# Substitutions in a nanobody designed against a flavodoxin-like protein

The target was a flavodoxin-like domain-containing protein from an Elusimicrobiota bacterium, and the sequence used may be just one domain. The site lay near its C-terminus, where a loop, a strand and the last helix form a partly hydrophobic surface bordered by lysines.

Target sequence: MEQKYKNLVIYYSLTGTTKLLAEKIAEILTCDTEEIIELKERKGILGFLKSSFEAAKEKLTKIKPLQTNIEKYEHIIICSPVWAMNIPPAIRTFVKNYCQKFNSVSFFCTLGGFGNKRFFSKLESLCNKKPFTCASFTKRDIDSGKYVEKLKNISKIFV

Starting nanobody: QVQLQESGGGLVQAGGSLRLSCKASGITISEYVMTWYRQAPGKERELVALIGWDGRTKTVDSVKGRFTISRDNVQNTVYLEMNNLKPEDTAVYYCNAFDADYMEQYWGQGTQVTVSS

The predicted pose of the binder on its target:
Amino acid sequence: MEQKYKNLVIYYSLTGTTKLLAEKIAEILTCDTEEIIELKERKGILGFLKSSFEAAKEKLTKIKPLQTNIEKYEHIIICSPVWAMNIPPAIRTFVKNYCQKFNSVSFFCTLGGFGNKRFFSKLESLCNKKPFTCASFTKRDIDSGKYVEKLKNISKIFV
Amino acid sequence: QVQLQESGGGLVQAGGSLRLSCKASGITISEYVMTWYRQAPGKERELVALIGWDGRTKTVDSVKGRFTISRDNVQNTVYLEMNNLKPEDTAVYYCNAFDADYMEQYWGQGTQVTVSS
């Protein structure tokens, strides 16, 4: 009997910080990734303010349908930035559309300095599913490279 | 003050069974990835089984089908049910609590399991 695939990293990234995290996770775990593609642009200062407002107001958005069949994976790692201590619209839309197909889930996030606990609580409620584990990474951790050692230590629980 | 207290070890004949317990205080076990490790004489400590926040479990191949990790969140206790024990399972067994976000972990003092042939 063939086993399902183990891990899949699903991520959303506006500025690239979360993409760096997601790609490193996939490298360390030797697993597949897919980026959530939002069908609108978020440019400049107005884009930043609208992004914070929409996350705070728990708005949905339009996203490109996933190419990956997530039901084939035992474990989904959701990798997201934290916006306004809350879930970005692209991640909220992804979870709403696909959460019934998750077998197991973990939450990873990127943030400036705080808001991880509220973000994880919001995401757990939205999934209606307790995660296997959670981990947060500051932009400072990522820029300095410190996040790699943290990921290597964390990776031991995903194999 | 966090404490993990293992119990249930002892001497058992090959083919026998034991149930290890890890009673935790100072933490809520459902907020940690709880893990059993073991260390045989002259060998490195190795992961045996774990249980995540969601109750999902994993066991290493060498004990799959023989060992089962579980937890009782009301009693704040983690168990390792060990069946069909073999002499190569002889080791000190350690309970570990791990929080991936804060990189926080705690260890118990261990309990000896000895399997005679």

All structures and effects described here were computed by structure prediction, and no binding was measured. Residues are numbered sequentially along each chain, without an antibody numbering scheme.

In the starting model, the nanobody's CDR2 lay along target residues K130 to C134, while CDR3 reached S136 and the helix bearing I154 and I157. Each mutant was compared with the template, meaning the best design up to that point.

## G52I + K58V

G52I + K58V was predicted to be strongly deleterious. In CDR2, G52 had grazed the target's F132, while K58 had hydrogen-bonded to the backbone of target V159. Isoleucine adds bulk, and valine cannot make that side-chain bond. Either could have mattered, as the mutant had no reliable pose to inspect.

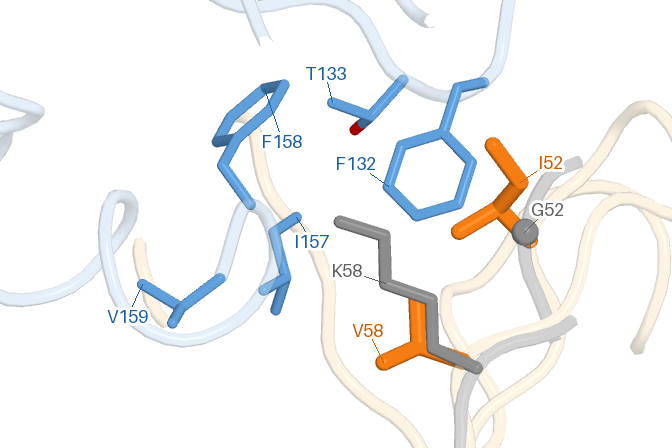
G52I + K58V overlaid on the template pose near target F132 and V159, with old side chains gray, new ones orange and target residues blue. Only one of the repeated predictions is pictured each time, with dashes for its possible hydrogen bonds; the text follows the consensus of the predictions, so the two can differ.

## W53F + D54G

W53F + D54G was far inferior by the score. The nanobody's W53 had covered target residues K130 to C134, and D54 had hydrogen-bonded to the target's S104. The model could not place the mutant confidently. A smaller ring and the loss of the aspartate side chain may together have loosened CDR2.

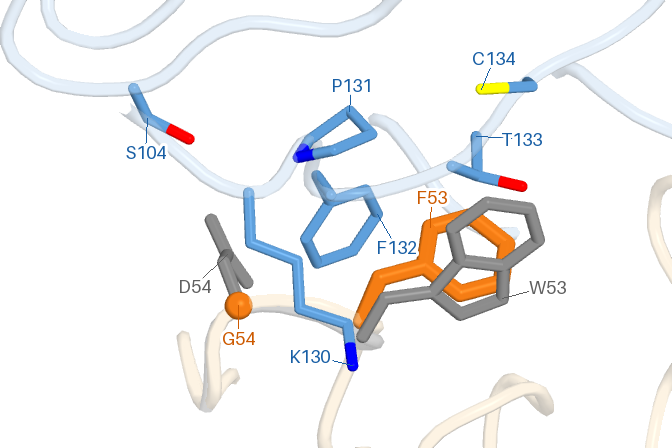
W53F + D54G on the template pose, beside target S104 and K130 to C134.

## D101N + Y102L

The prediction for D101N + Y102L was deleterious. In CDR3, D101 had hydrogen-bonded to the target's N116 and S136, and Y102 had leaned on target K117. Asparagine keeps aspartate's shape but lacks its charge, which might weaken those bonds, although the uncertain pose left this unconfirmed.

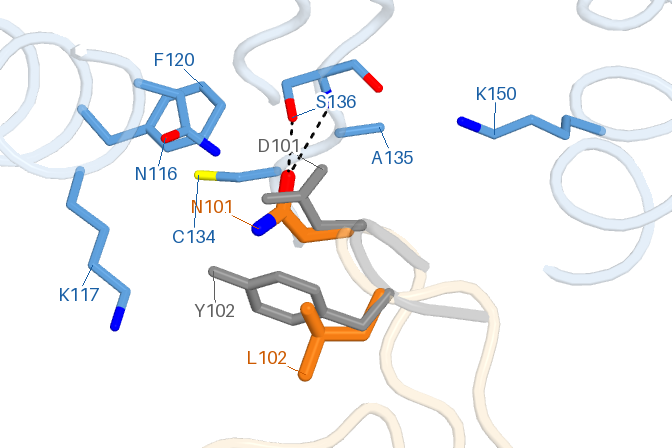
D101N + Y102L with target N116, K117 and S136.

## G52P + R56K

G52P + R56K scored far below the template, with no dependable pose. The nanobody's R56 had rested against the target's S104 and F132, and lysine preserved its charge. Proline was the more drastic change, since it restricts a backbone that glycine leaves flexible, but the two effects could not be separated.

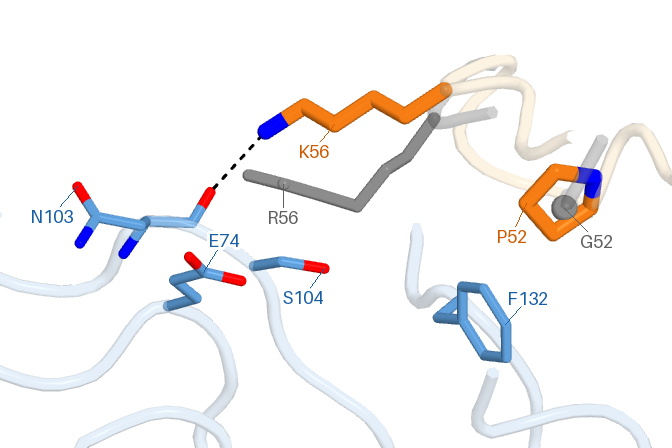
G52P + R56K near target N103, S104 and F132.

## G52I + A100Q

Combining G52I with A100Q was predicted to be highly deleterious. The small A100 in CDR3 had sat against the target's I154, a nonpolar neighbor for a long, polar glutamine. Crowding there or at nanobody position 52 could explain why no convincing pose emerged.

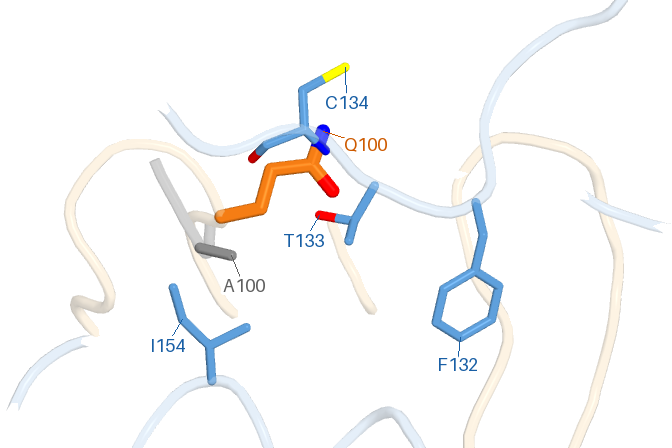
A100Q on the template pose, near target T133, C134 and I154.

## K58H + D101R

K58H + D101R was inferior by the score, and its placement was uncertain. Histidine may have been too short to replace the nanobody's K58 at the target's V159. Arginine put a long, positive side chain where D101 had accepted hydrogen bonds, close to target K117 and K150.

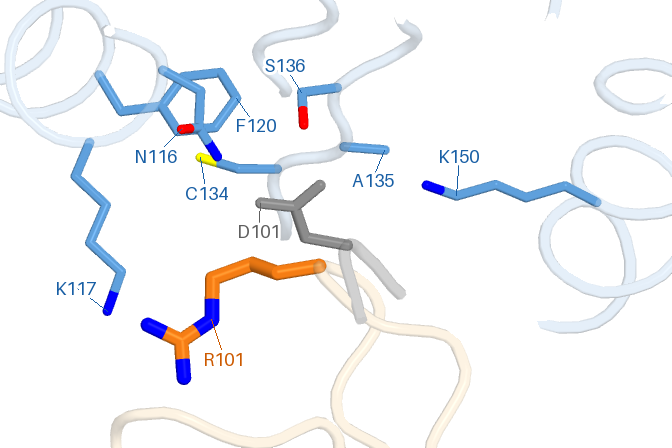
D101R on the template pose, among target N116, K117, S136 and K150.

## L50G + A100L

A strongly deleterious effect was predicted for L50G + A100L. In CDR2, L50 had bridged the target's F132 and I157, and glycine removed that hydrophobic side chain. Leucine at nanobody position 100 was chemically suited to target I154 but possibly too large. No trustworthy pose was available to distinguish these explanations.

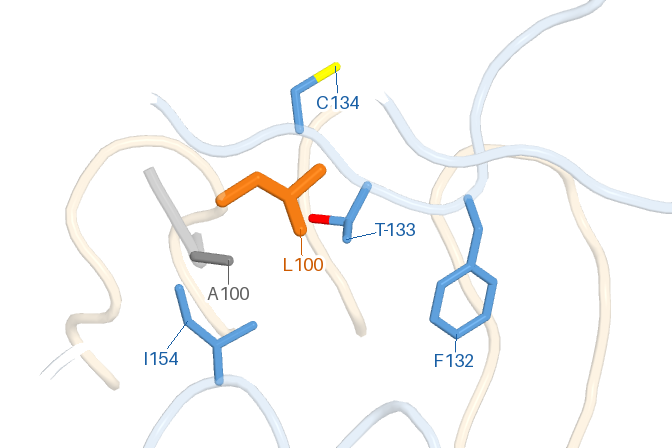
A100L on the template pose, beside target F132 and I154.

## K58R + Y102N

K58R + Y102N was predicted to be strongly beneficial and became the template. The nanobody's R58 kept the backbone hydrogen bond and packing with target V159, and also reached F158. N102 made no consistent target contact, giving up tyrosine's contact with K117, and D101 stopped packing against target S136.

Arginine's broad, flat tip may have fitted the target's C-terminus better than lysine did. Removing the tyrosine could also have helped, so neither substitution can take sole credit.

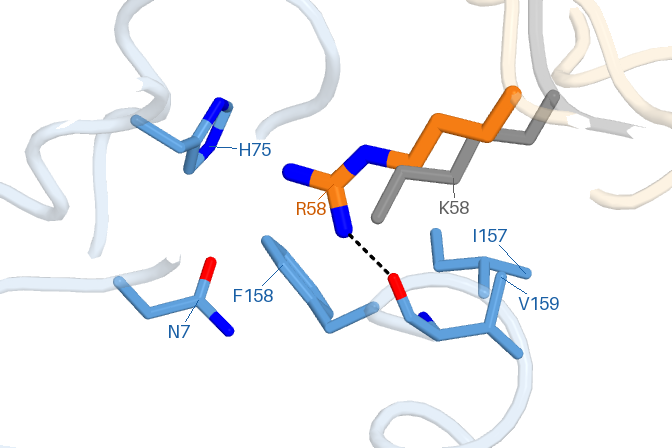
K58R beside target I157, F158 and V159.

## F98Y + A100N

F98Y + A100N was far inferior to the new template by the score. In CDR3, F98 had packed against the target's I154 and I157, whereas tyrosine only brushed N153 and I154. N100 stayed against I154 and added a hydrogen bond to target T133, and R58 gained one to the backbone of F158.

However, the nanobody's D101 lost its backbone pairing with C134, R58 its packing on V159, and M103 its contact with N153. The new polar bonds apparently did not make up for the poorer fit.

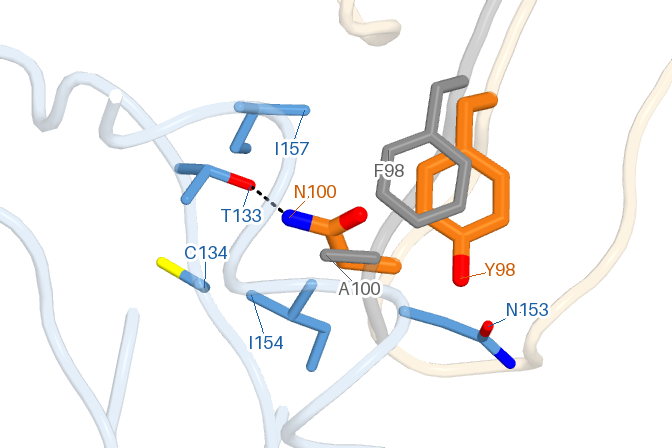
F98Y + A100N with target T133, N153, I154 and I157.

## G52F + D54L

With G52F + D54L, the predicted effect was severely deleterious and the pose unresolved. Leucine could not reproduce the hydrogen bond from the nanobody's D54 to target S104. Phenylalanine put a large ring where glycine had sat next to target F132, possibly without room for it.

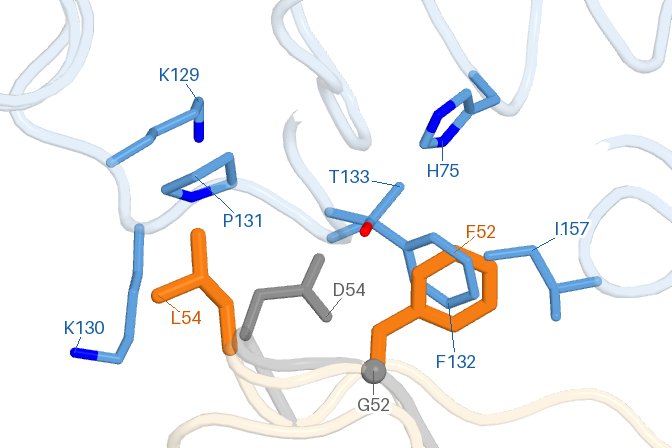
G52F + D54L on the template pose, along target K130, P131 and F132.

## W53R + R56K

W53R + R56K was superior by the score and was carried forward as the template. The nanobody's R53 covered less of the target than tryptophan had, but kept the packing on P131 and F132 and the backbone bond to F132. K56 hydrogen-bonded to target N103, replacing arginine's packing on N103 and S104 and its bond to the N103 backbone.

Target K130 also changed partners. It lost contact with nanobody residues 53 and 54, and gained a salt bridge with E31 and a hydrogen bond to the backbone of S30, both in CDR1. Removing the tryptophan may have freed this lysine, although the pair was only assessed together.

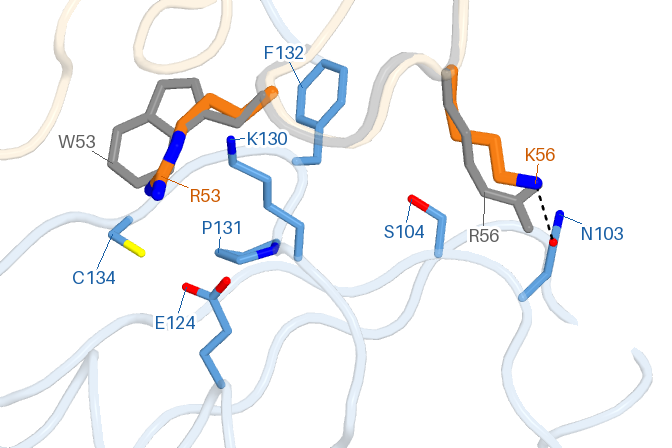
W53R + R56K near target N103, K130, P131 and F132.

## D54M + D101K

D54M + D101K fell far below the template's score and could not be positioned with confidence. Both nanobody aspartates had been accepting hydrogen bonds, D54 from the target's S104 and D101 from N116 and S136. Nonpolar methionine and positive lysine are poor replacements in that role.

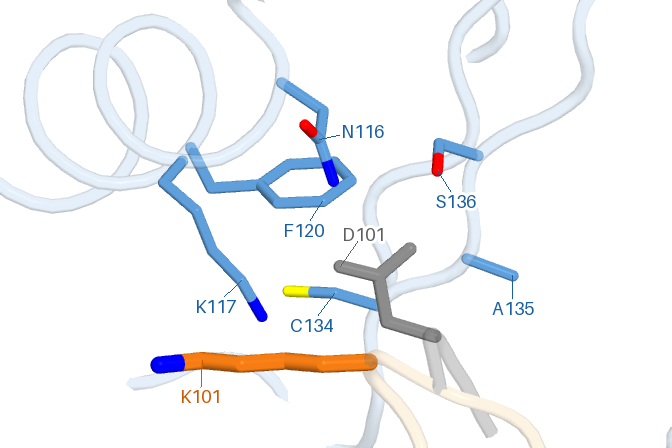
D101K on the template pose, near target N116, F120 and S136.

## D54H + R58L

D54H + R58L was predicted to be very deleterious, and the nanobody adopted a different pose. Its H54 had no lasting target contact, where aspartate had met S104, P131 and F132. L58 lay against the target's L46 instead of V159, suggesting that the altered CDR2 no longer held the original arrangement.

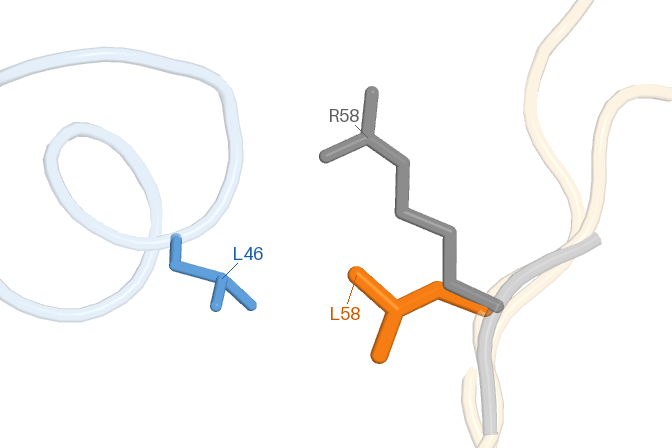
R58L beside target L46, with the template overlaid on the mutant's pose.

## L50I + F98P

By the score, L50I + F98P was greatly inferior. The nanobody's I50 kept leucine's contacts with target F132 and I157, but P98 lost the ring's contacts with I154 and I157. In the same loop, D101 came away from target C134 and A135, and M103 from I154.

New contacts elsewhere, including a salt bridge from R53 to target E124, did not compensate. The pattern pointed to proline disrupting CDR3, though it was not tested alone.

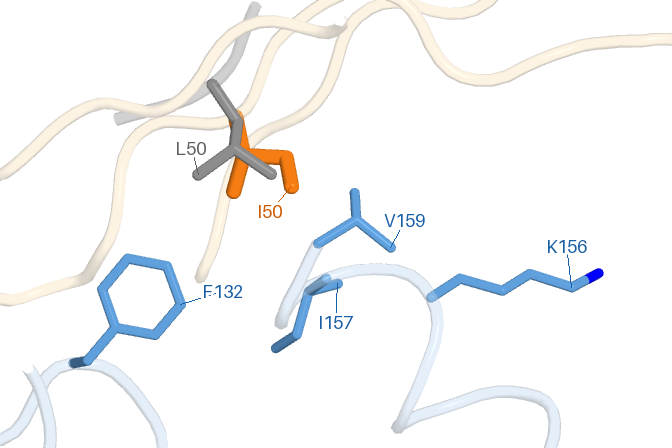
L50I next to target F132 and I157.

## R58I + N102Y

R58I + N102Y was predicted to be heavily deleterious, with no credible pose. It restored the original CDR3 tyrosine and put a short, branched side chain where arginine had reached the target's V159. Since both positions changed again, their separate contributions remained unknown.

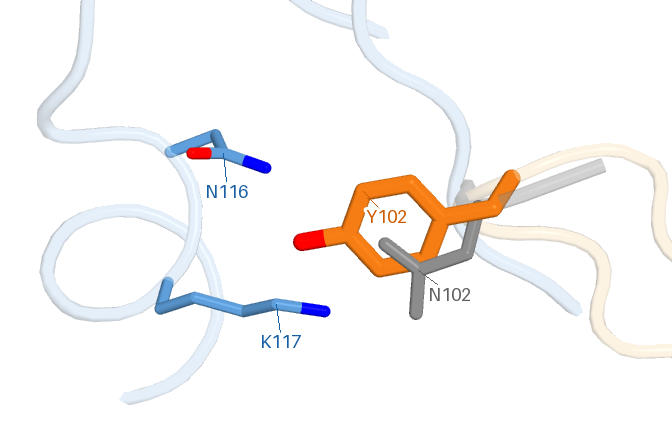
N102Y on the template pose, near target N116 and K117.

## G52M + R58S

G52M + R58S proved far inferior by the score and gave no reliable placement. Serine removed the positive charge near the target's K6, but probably lacked the reach to contact V159. Methionine may have crowded the space between CDR2 and target F132.

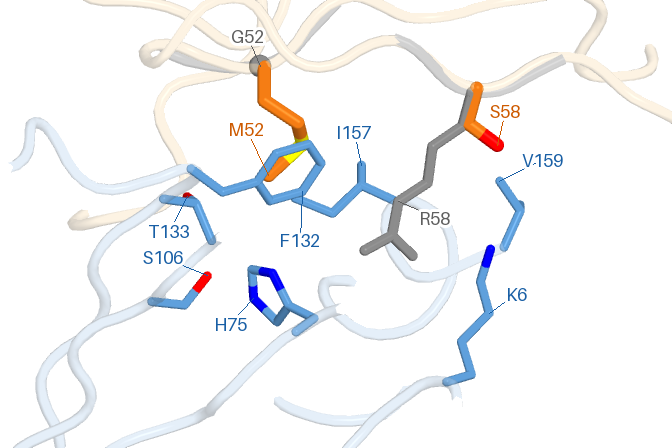
G52M + R58S on the template pose, near target K6, F132 and V159.

## The design with W53R + R56K + K58R + Y102N

The best design carried these four substitutions. It was far superior to the starting nanobody by the score, and its interface was predicted with confidence.

Final nanobody: QVQLQESGGGLVQAGGSLRLSCKASGITISEYVMTWYRQAPGKERELVALIGRDGKTRTVDSVKGRFTISRDNVQNTVYLEMNNLKPEDTAVYYCNAFDADNMEQYWGQGTQVTVSS

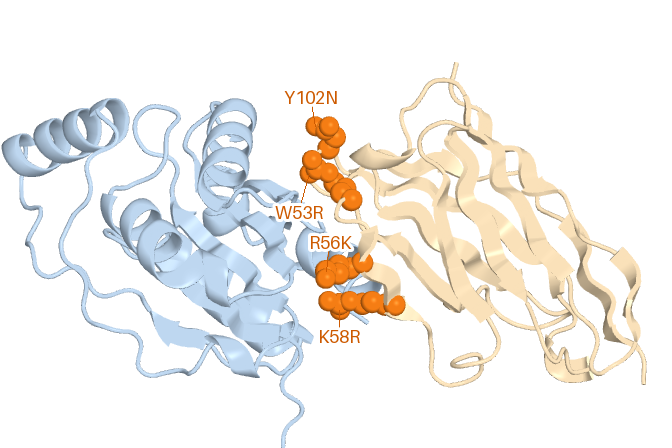
The final complex, with the target pale blue, the nanobody pale orange and the substituted side chains as orange spheres.

## What this target wants from a binder

The predictions favored hydrophobic cover for the target's F132, I154 and I157, supplied by nanobody V33, L50, F98, A100 and M103. Around that patch, they favored backbone pairing with target F132 and C134, and aspartates at nanobody positions 54 and 101 to accept hydrogen bonds from S104, N116 and S136.

At the edges, the preferred design had long, basic side chains: R53 on target P131 and F132, K56 at N103, and R58 at V159, despite the like charge of nearby K6. Nanobody E31 paired with target K130, while N102 made no steady contact.

The predictions argued against enlarging nanobody G52 or A100, replacing F98 or either of those aspartates, and putting a shorter side chain at position 58. Because every mutant carried two substitutions, these cautions reflect recurring patterns, and no position's effect was isolated.